# Designing a minibinder against a NifU family protein

The target is a NifU family SUF system FeS assembly protein from Komagataeibacter.

Target sequence: MAQDDLYRSVVLERAKSPRHAGDLPDAALHGQGSNPLCGDRVKLHAMVDAQGRIATLRHETRGCAICTASADLMAERVMGLGCMQVSRLQADLTAAVETGVAPAGLGELSVFAPLHQHRSRIRCAMLPWSALTEMLNDEKDR

Starting binder: KKEEAIKILMELLNSDPKDFKENVKIARKVFKKLYKLFGIEFSEKAFDKAVEDGDYMYENEKAIFKAIEAA

The two are predicted to dock like this:
């Protein structure tokens, strides 16, 4: 059930037709990440406002459907959020994929909770989030 | 065909490879089944090139999703 629900859910749609994919030529922030198990790669391009809240986020993903869908859902979910709110979402998603129980507030990201039974694939879902939080933390260290 | 393709894709998700080489081996088997399902020729040379480039998951999943949509 849970495994079939994963591919029958938003994951297939977003992997096939991502809404936030592409370059962002004037991006002020850039991030990247890779998953050596499967070879997944992600690049992030972002603009933030004066308060450090995400104004625009695009991703370029070369990897499995789980990684692509996670990046696309992430880009949509984090619009308007700052570094602390992003870190909280990352922690909540981590808890969901580790326990199978999604905390309130994840929205469509809760679709990844079934990955708790597929530990080798958890990194696919978390890769875009690691790239995002590292990018945002590097900006704060300035 | 869509339902059968999803079941075959689930074989990949259900696998538990320990490293890159094992993941590639499993992926090769899964994509061969998927290409056969849709009557698409599987090229070992193209797959090996995609492995070298790190695109084997991306390129082959994209082809299969396209085939699912067309069906």
């Amino acid at each position: 059930m849970a495994q079939d629900d994963l591919y029958r859910s938003v994951v297939l749609e977003r992997a096939k037709s991502p809404r936030h994919a592409g370059d962002l030529p004037d991006a002020a922030l850039h991030g990247q990440g890779s998953n050596p198990l499967c070879g997944d790669r992600v690049k992030l391009h972002a603009m933030v406002d004066a308060q450090g809240r995400i104004a625009t986020l695009r991703h370029e993903t070369r990897g499995c459907a789980i990684c692509t869908a996670s990046a696309d859902l992430m880009a949509e979910r984090v619009m308007g959020l700052g570094c602390m709110q992003v870190s909280r979402l990352q922690a909540d998603l981590t808890a969901a994929v580790e326990t199978g129980v999604a905390p309130a507030g994840l929205g469509e990201l809760s679709v990844f909770a079934p990955l708790h039974q597929h530990r080798s694939r958890i990194r696919c879902a978390m890769l875009p989030w690691s790239a995002l939080t590292e990018m945002l933390n590097d900006e704060k260290d300035r | 065909k869509k339902e059968e393709a999803i079941k075959i894709l689930m074989e990949l998700l259900n696998s538990d490879p320990k490293d890159f080489k094992e993941n590639v081996k499993i992926a090769r088997k899964v994509f061969k089944k998927l290409y056969k399902l849709f009557g698409i020729e599987f090229s070992e040379k193209a797959f090996d090139k995609a492995v070298e480039d790190g695109d084997y998951m991306y390129e082959n999943e994209k082809a299969i999703f396209k085939a699912i949509e067309a069906a």

All structures and outcomes here come from computed predictions, not from measurements of binding.

## Mutant 1

Q: What does N23A do in helix 2 of the binder?

A: Predicted affinity decreases sharply, and the starting design remains the current lead. Binder N23 rests against target C38 and hydrogen-bonds to target R121. Alanine is shorter and has no amide, and the mutant cannot be placed reliably on the target. This suggests that the asparagine helps anchor the binder.

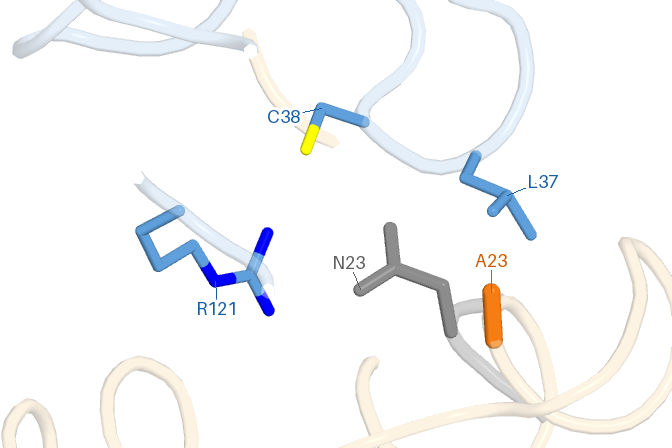
N23A beside target L37, C38 and R121, with the old side chain in gray, the new one in orange and target residues in blue. Each close-up shows one of several predicted models, with close polar atoms joined by dashes; only those that persist from model to model count as bonds in the text.

## Mutant 2

Q: How does P17E+D55W, in the loop after helix 1 and in helix 4, compare with the current lead?

A: The modelled interface deteriorates greatly. Binder P17 lies against target S120 and R121; glutamate keeps the S120 contact and forms a salt bridge with target R119. At binder position 55, a salt bridge to target R41 gives way to a tryptophan that only grazes the surface. The hydrogen bonds of binder S15 and D16 also change. Losing proline's rigidity may unsettle the loop, but either mutation could be responsible.

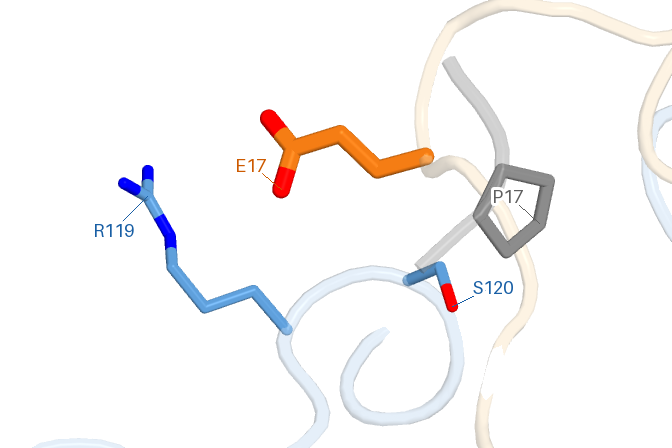
P17E near target R119 and S120, with the old binder laid onto the new pose.

## Mutant 3

Q: What follows from M10N+Y58H, in helices 1 and 4?

A: Predicted affinity is about the same, so the pair is not kept. Binder M10 packs against target Y7, which asparagine hardly reaches. Binder H58 keeps the tyrosine's contact with target R62 and adds a hydrogen bond to the backbone of target G63. Both mutations may be tolerated, or a gain at one may offset a loss at the other.

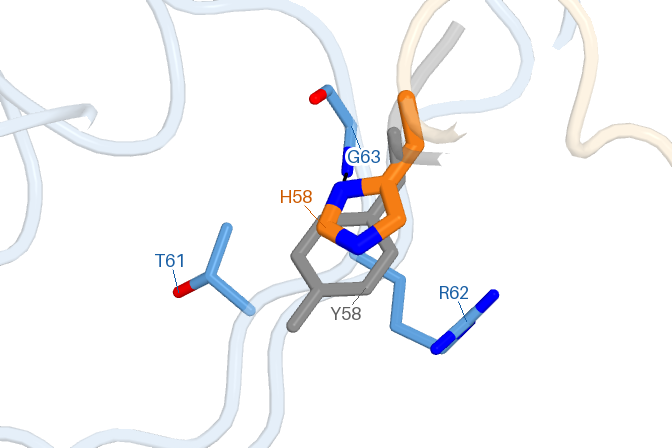
Y58H with target T61, R62 and G63.

## Mutant 4

Q: What happens with D19L+F65Y, in the loop before helix 2 and in helix 4?

A: There is a large decrease in predicted affinity. In the current lead, binder D19 only brushes target L37, while binder F65 sits against L12, A15 and K16 on a target helix. The mutations remove a loop charge and add a hydroxyl to a ring in largely nonpolar surroundings. Either could be costly, and the modelled complex is too uncertain to tell them apart.

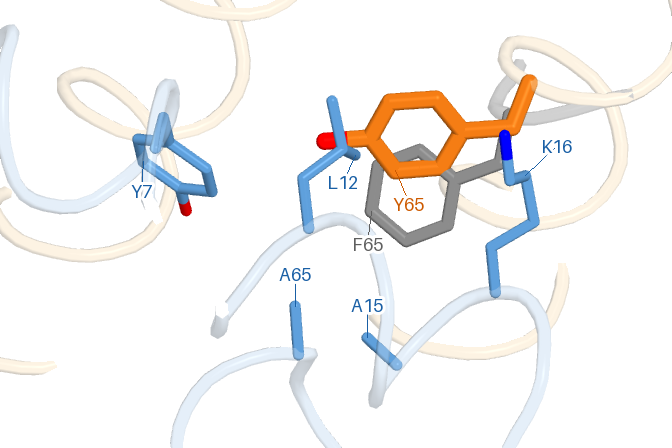
F65Y laid onto the earlier design's pose, with target Y7, L12, A15, K16 and A65.

## Mutant 5

Q: How does the binder respond to L12K+G54S, in helix 1 and the loop before helix 4?

A: Its modelled interface deteriorates severely, leaving no dependable placement. Both original residues hydrogen-bond through their backbones, binder L12 to target R121 and binder G54 to target R41. Lysine may bring unwelcome positive charge near an arginine, and serine may resist a turn that glycine makes easily. Neither idea is tested separately.

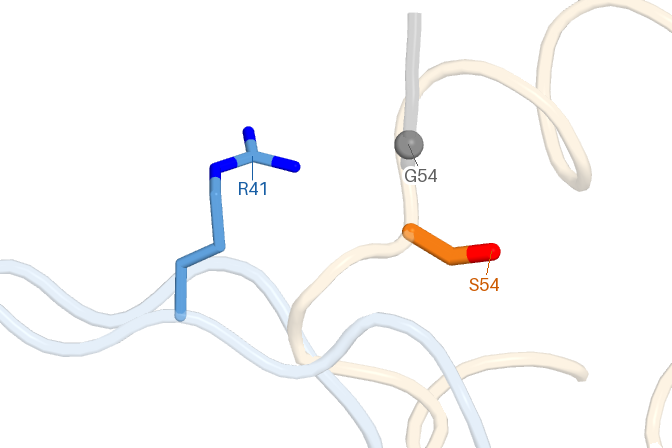
G54S laid onto the earlier design's pose, beside target R41.

## Mutant 6

Q: What is the effect of M10D+M57S, in helices 1 and 4?

A: Predicted affinity decreases. Binder position 10 trades its packing against target Y7 for contact and a salt bridge with target R8. Binder S57 still touches target C64, though serine offers much less nonpolar surface than methionine. The new charge pair plausibly fails to repay the lost hydrophobic packing, but each mutation's share is unknown.

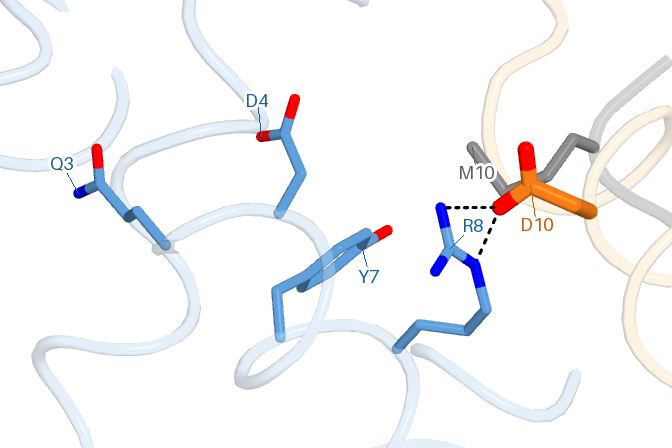
M10D with target Q3, D4, Y7 and R8.

## Mutant 7

Q: What does the charge reversal K66E do in helix 4?

A: The modelled interface is essentially unchanged in quality, and the current lead stays. Neither lysine nor glutamate makes lasting contact with the target here, which probably explains why the charge matters so little. Some hydrogen bonds rearrange around binder N14, S15 and D16, with no net benefit.

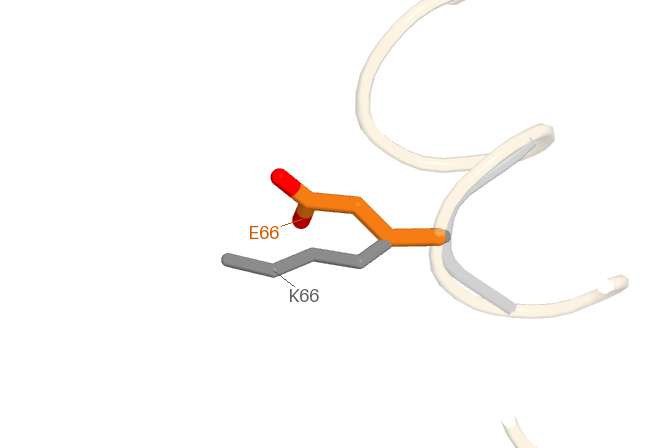
K66E, with no target residue close enough to be drawn.

## Mutant 8

Q: How do the loop mutations P17D+G54A fare?

A: Predicted affinity falls steeply, and no trustworthy arrangement of the complex emerges. In the current lead, binder P17 meets target S120 and R121, and the backbone of binder G54 bonds to target R41. Proline and glycine have unusual backbone preferences, so altered loop shape is a reasonable guess. Each has now been replaced in two unfavorable mutants, though never alone.

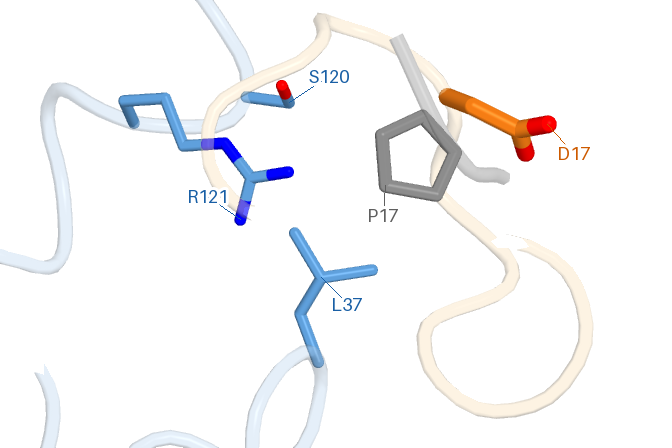
P17D laid onto the earlier design's pose, with target L37, S120 and R121.

## Mutant 9

Q: What comes of D16E, which lengthens an acidic side chain in the loop after helix 1?

A: Predicted affinity holds roughly steady, and the mutation is not adopted. Binder D16 hydrogen-bonds to target S120, whereas glutamate only skims target H118, R119 and S120. Meanwhile binder N14 gains a hydrogen bond to target H118, and the backbone of binder S15 bonds to target S120. These neighbours may make up for the loss.

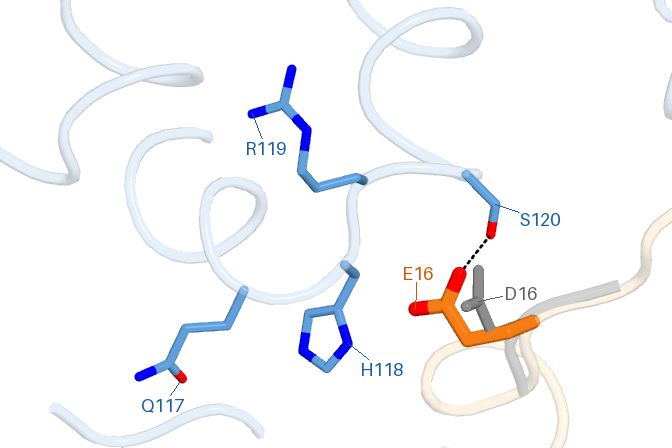
D16E with target Q117, H118, R119 and S120.

## Mutant 10

Q: What does the charge reversal K7E do in helix 1?

A: The modelled interface improves greatly, and this mutant becomes the current lead. Binder K7 has no persistent partner on the target, but glutamate forms a salt bridge with target R8. The swap probably turns repulsion into attraction. Hydrogen bonds also appear between binder N14 and target Y7, and between the backbone of binder S15 and target R121.

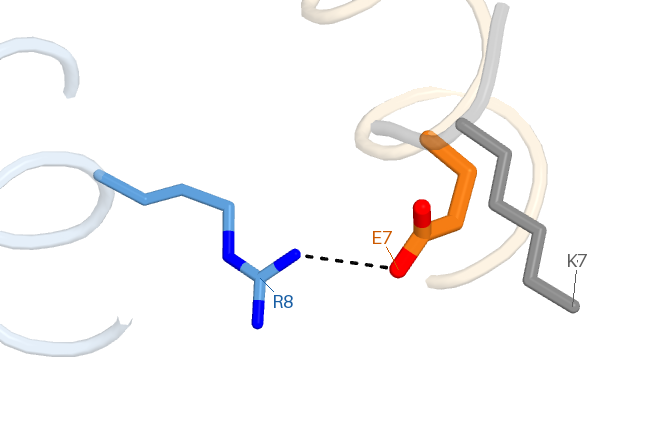
K7E beside target R8.

## Mutant 11

Q: With K7E carried forward, what does D55W+E61F do in helix 4?

A: It decreases predicted affinity. Binder D55 forms salt bridges with target R41 and R62 in the current lead, and tryptophan replaces these with packing. Binder F61 lies against target C64 and A65 as glutamate does, but cannot supply its hydrogen bond to the A65 backbone. Aromatic bulk seems a poor exchange for these polar interactions, although the two effects are not separated.

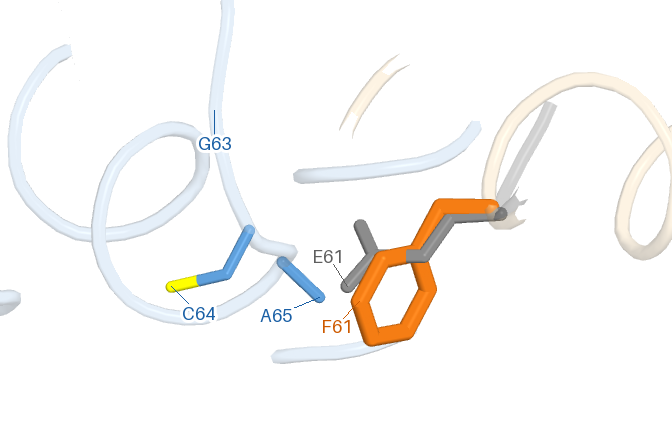
E61F with target G63, C64 and A65.

## Mutant 12

Q: What happens with D19F alone, in the loop before helix 2?

A: The modelled interface deteriorates drastically. Binder D19 makes only glancing contact with target L37, yet the mutant has no reliable position on the target, so the contacts do not explain the result. Since the mutant containing D19L also fares badly, the loop may need aspartate, or at least a polar residue, to hold its shape.

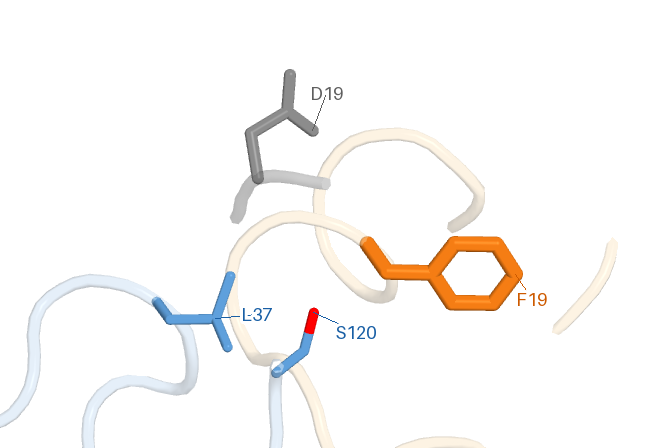
D19F laid onto the earlier design's pose, near target L37 and S120.

## Mutant 13

Q: How does F65E, in helix 4, compare with the current lead?

A: Predicted affinity goes down. The ring of binder F65 covers target L12, A15 and K16, while glutamate scarcely reaches L12 and K16 and forms no salt bridge with the lysine. This patch appears to favor nonpolar packing, to which the long hydrocarbon stem of a lysine can contribute.

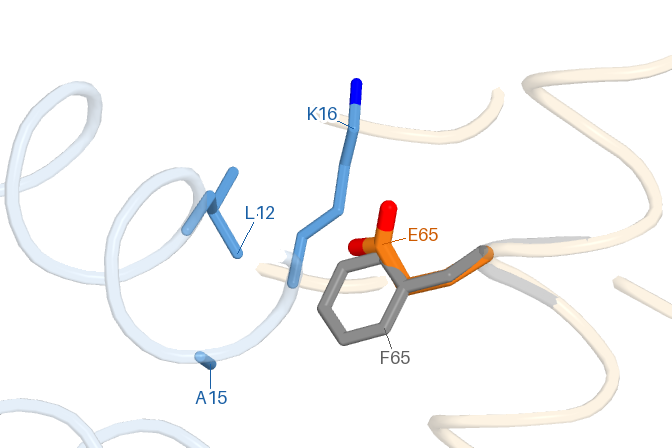
F65E with target L12, A15 and K16.

## Mutant 14

Q: What results from F20E+E69D, in helices 2 and 4?

A: Predicted affinity increases, and both mutations join K7E in the current lead. Binder position 20 shifts its contacts from target L37 and C38 to P36 and L37. Binder D69 forms a salt bridge with target K16, where E69 has no stable contact. Binder Y56 also moves its hydrogen bond from the backbone of target C38 to that of L37, and binder M57 gains contact with C38 as binder N23 loses it. The benefit could come from the salt bridge, the rearrangement or both.

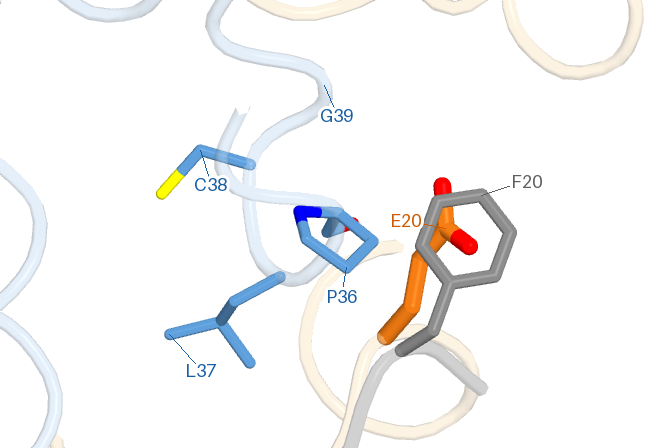
F20E with target P36, L37, C38 and G39.

## Mutant 15

Q: What does D55Q, which removes a charge from helix 4, do?

A: Predicted affinity barely moves, so the current lead keeps D55. The aspartate's salt bridges to target R41 and R62 give way to a hydrogen bond from glutamine to R62. A neutral polar partner apparently suffices here, so lost charge alone is unlikely to explain the two mutants containing D55W.

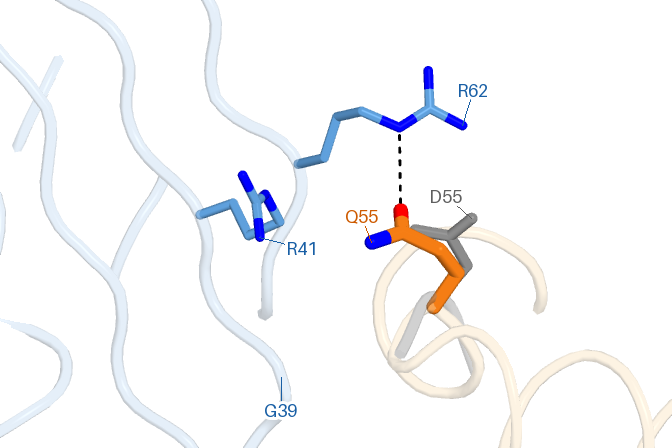
D55Q with target G39, R41 and R62.

## Mutant 16

Q: How does M10D in helix 1 fare as a single mutation?

A: The modelled interface deteriorates. In the current lead, binder M10 nestles among target Y7, R8 and L12. Aspartate keeps only R8, with which it forms a salt bridge, while binder L9 and L13 pick up contact with target L12. Lost packing probably contributes. However, M10N is tolerated alongside Y58H, so placing a charge in this partly nonpolar site may be the greater cost.

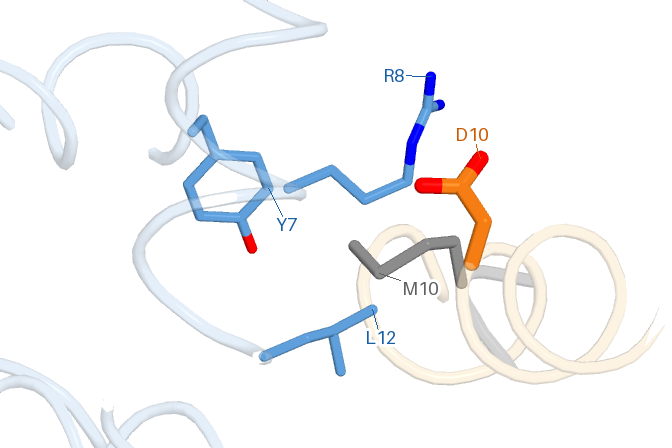
M10D with target Y7, R8 and L12.

## What this target wants from a binder

The best design overall is K7E+F20E+E69D, with a confidently modelled interface and a large increase in predicted affinity over the start.

Final binder: KKEEAIEILMELLNSDPKDEKENVKIARKVFKKLYKLFGIEFSEKAFDKAVEDGDYMYENEKAIFKAIDAA

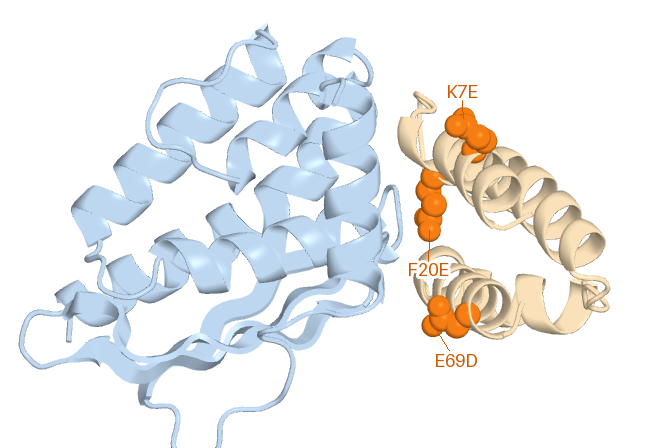
The whole final complex, with the target in pale blue, the binder in pale orange and side chains that differ from the start as orange spheres.

The predictions favor well-placed acidic residues facing the target's basic side chains. Glutamate at binder position 7 has the clearest support, although its salt bridge to target R8 is not among the final model's contacts. Binder D69, facing target K16, and E20, against target P36 and L37, are supported only as a pair. Binder position 55, near target R41 and R62, accepts aspartate or glutamine.

Against the target's helical surface from Y7 to K16, the predictions favor keeping nonpolar M10 and F65 in the binder. Acidic replacements at either position lower predicted affinity, despite the positive charges nearby.

They also favor binder N23, whose amide bonds to target R121 and the L37 backbone, and binder D19, despite its minimal contact. Binder Y56, M57 and E61 line the region around target C38 and C64, though none is tested alone. The changes to avoid, by these predictions, are trimming N23 to alanine and making position 19 hydrophobic. On the weaker evidence of paired mutations, binder L12, P17 and G54 are best retained, and large aromatic side chains are best kept out of positions 55 and 61.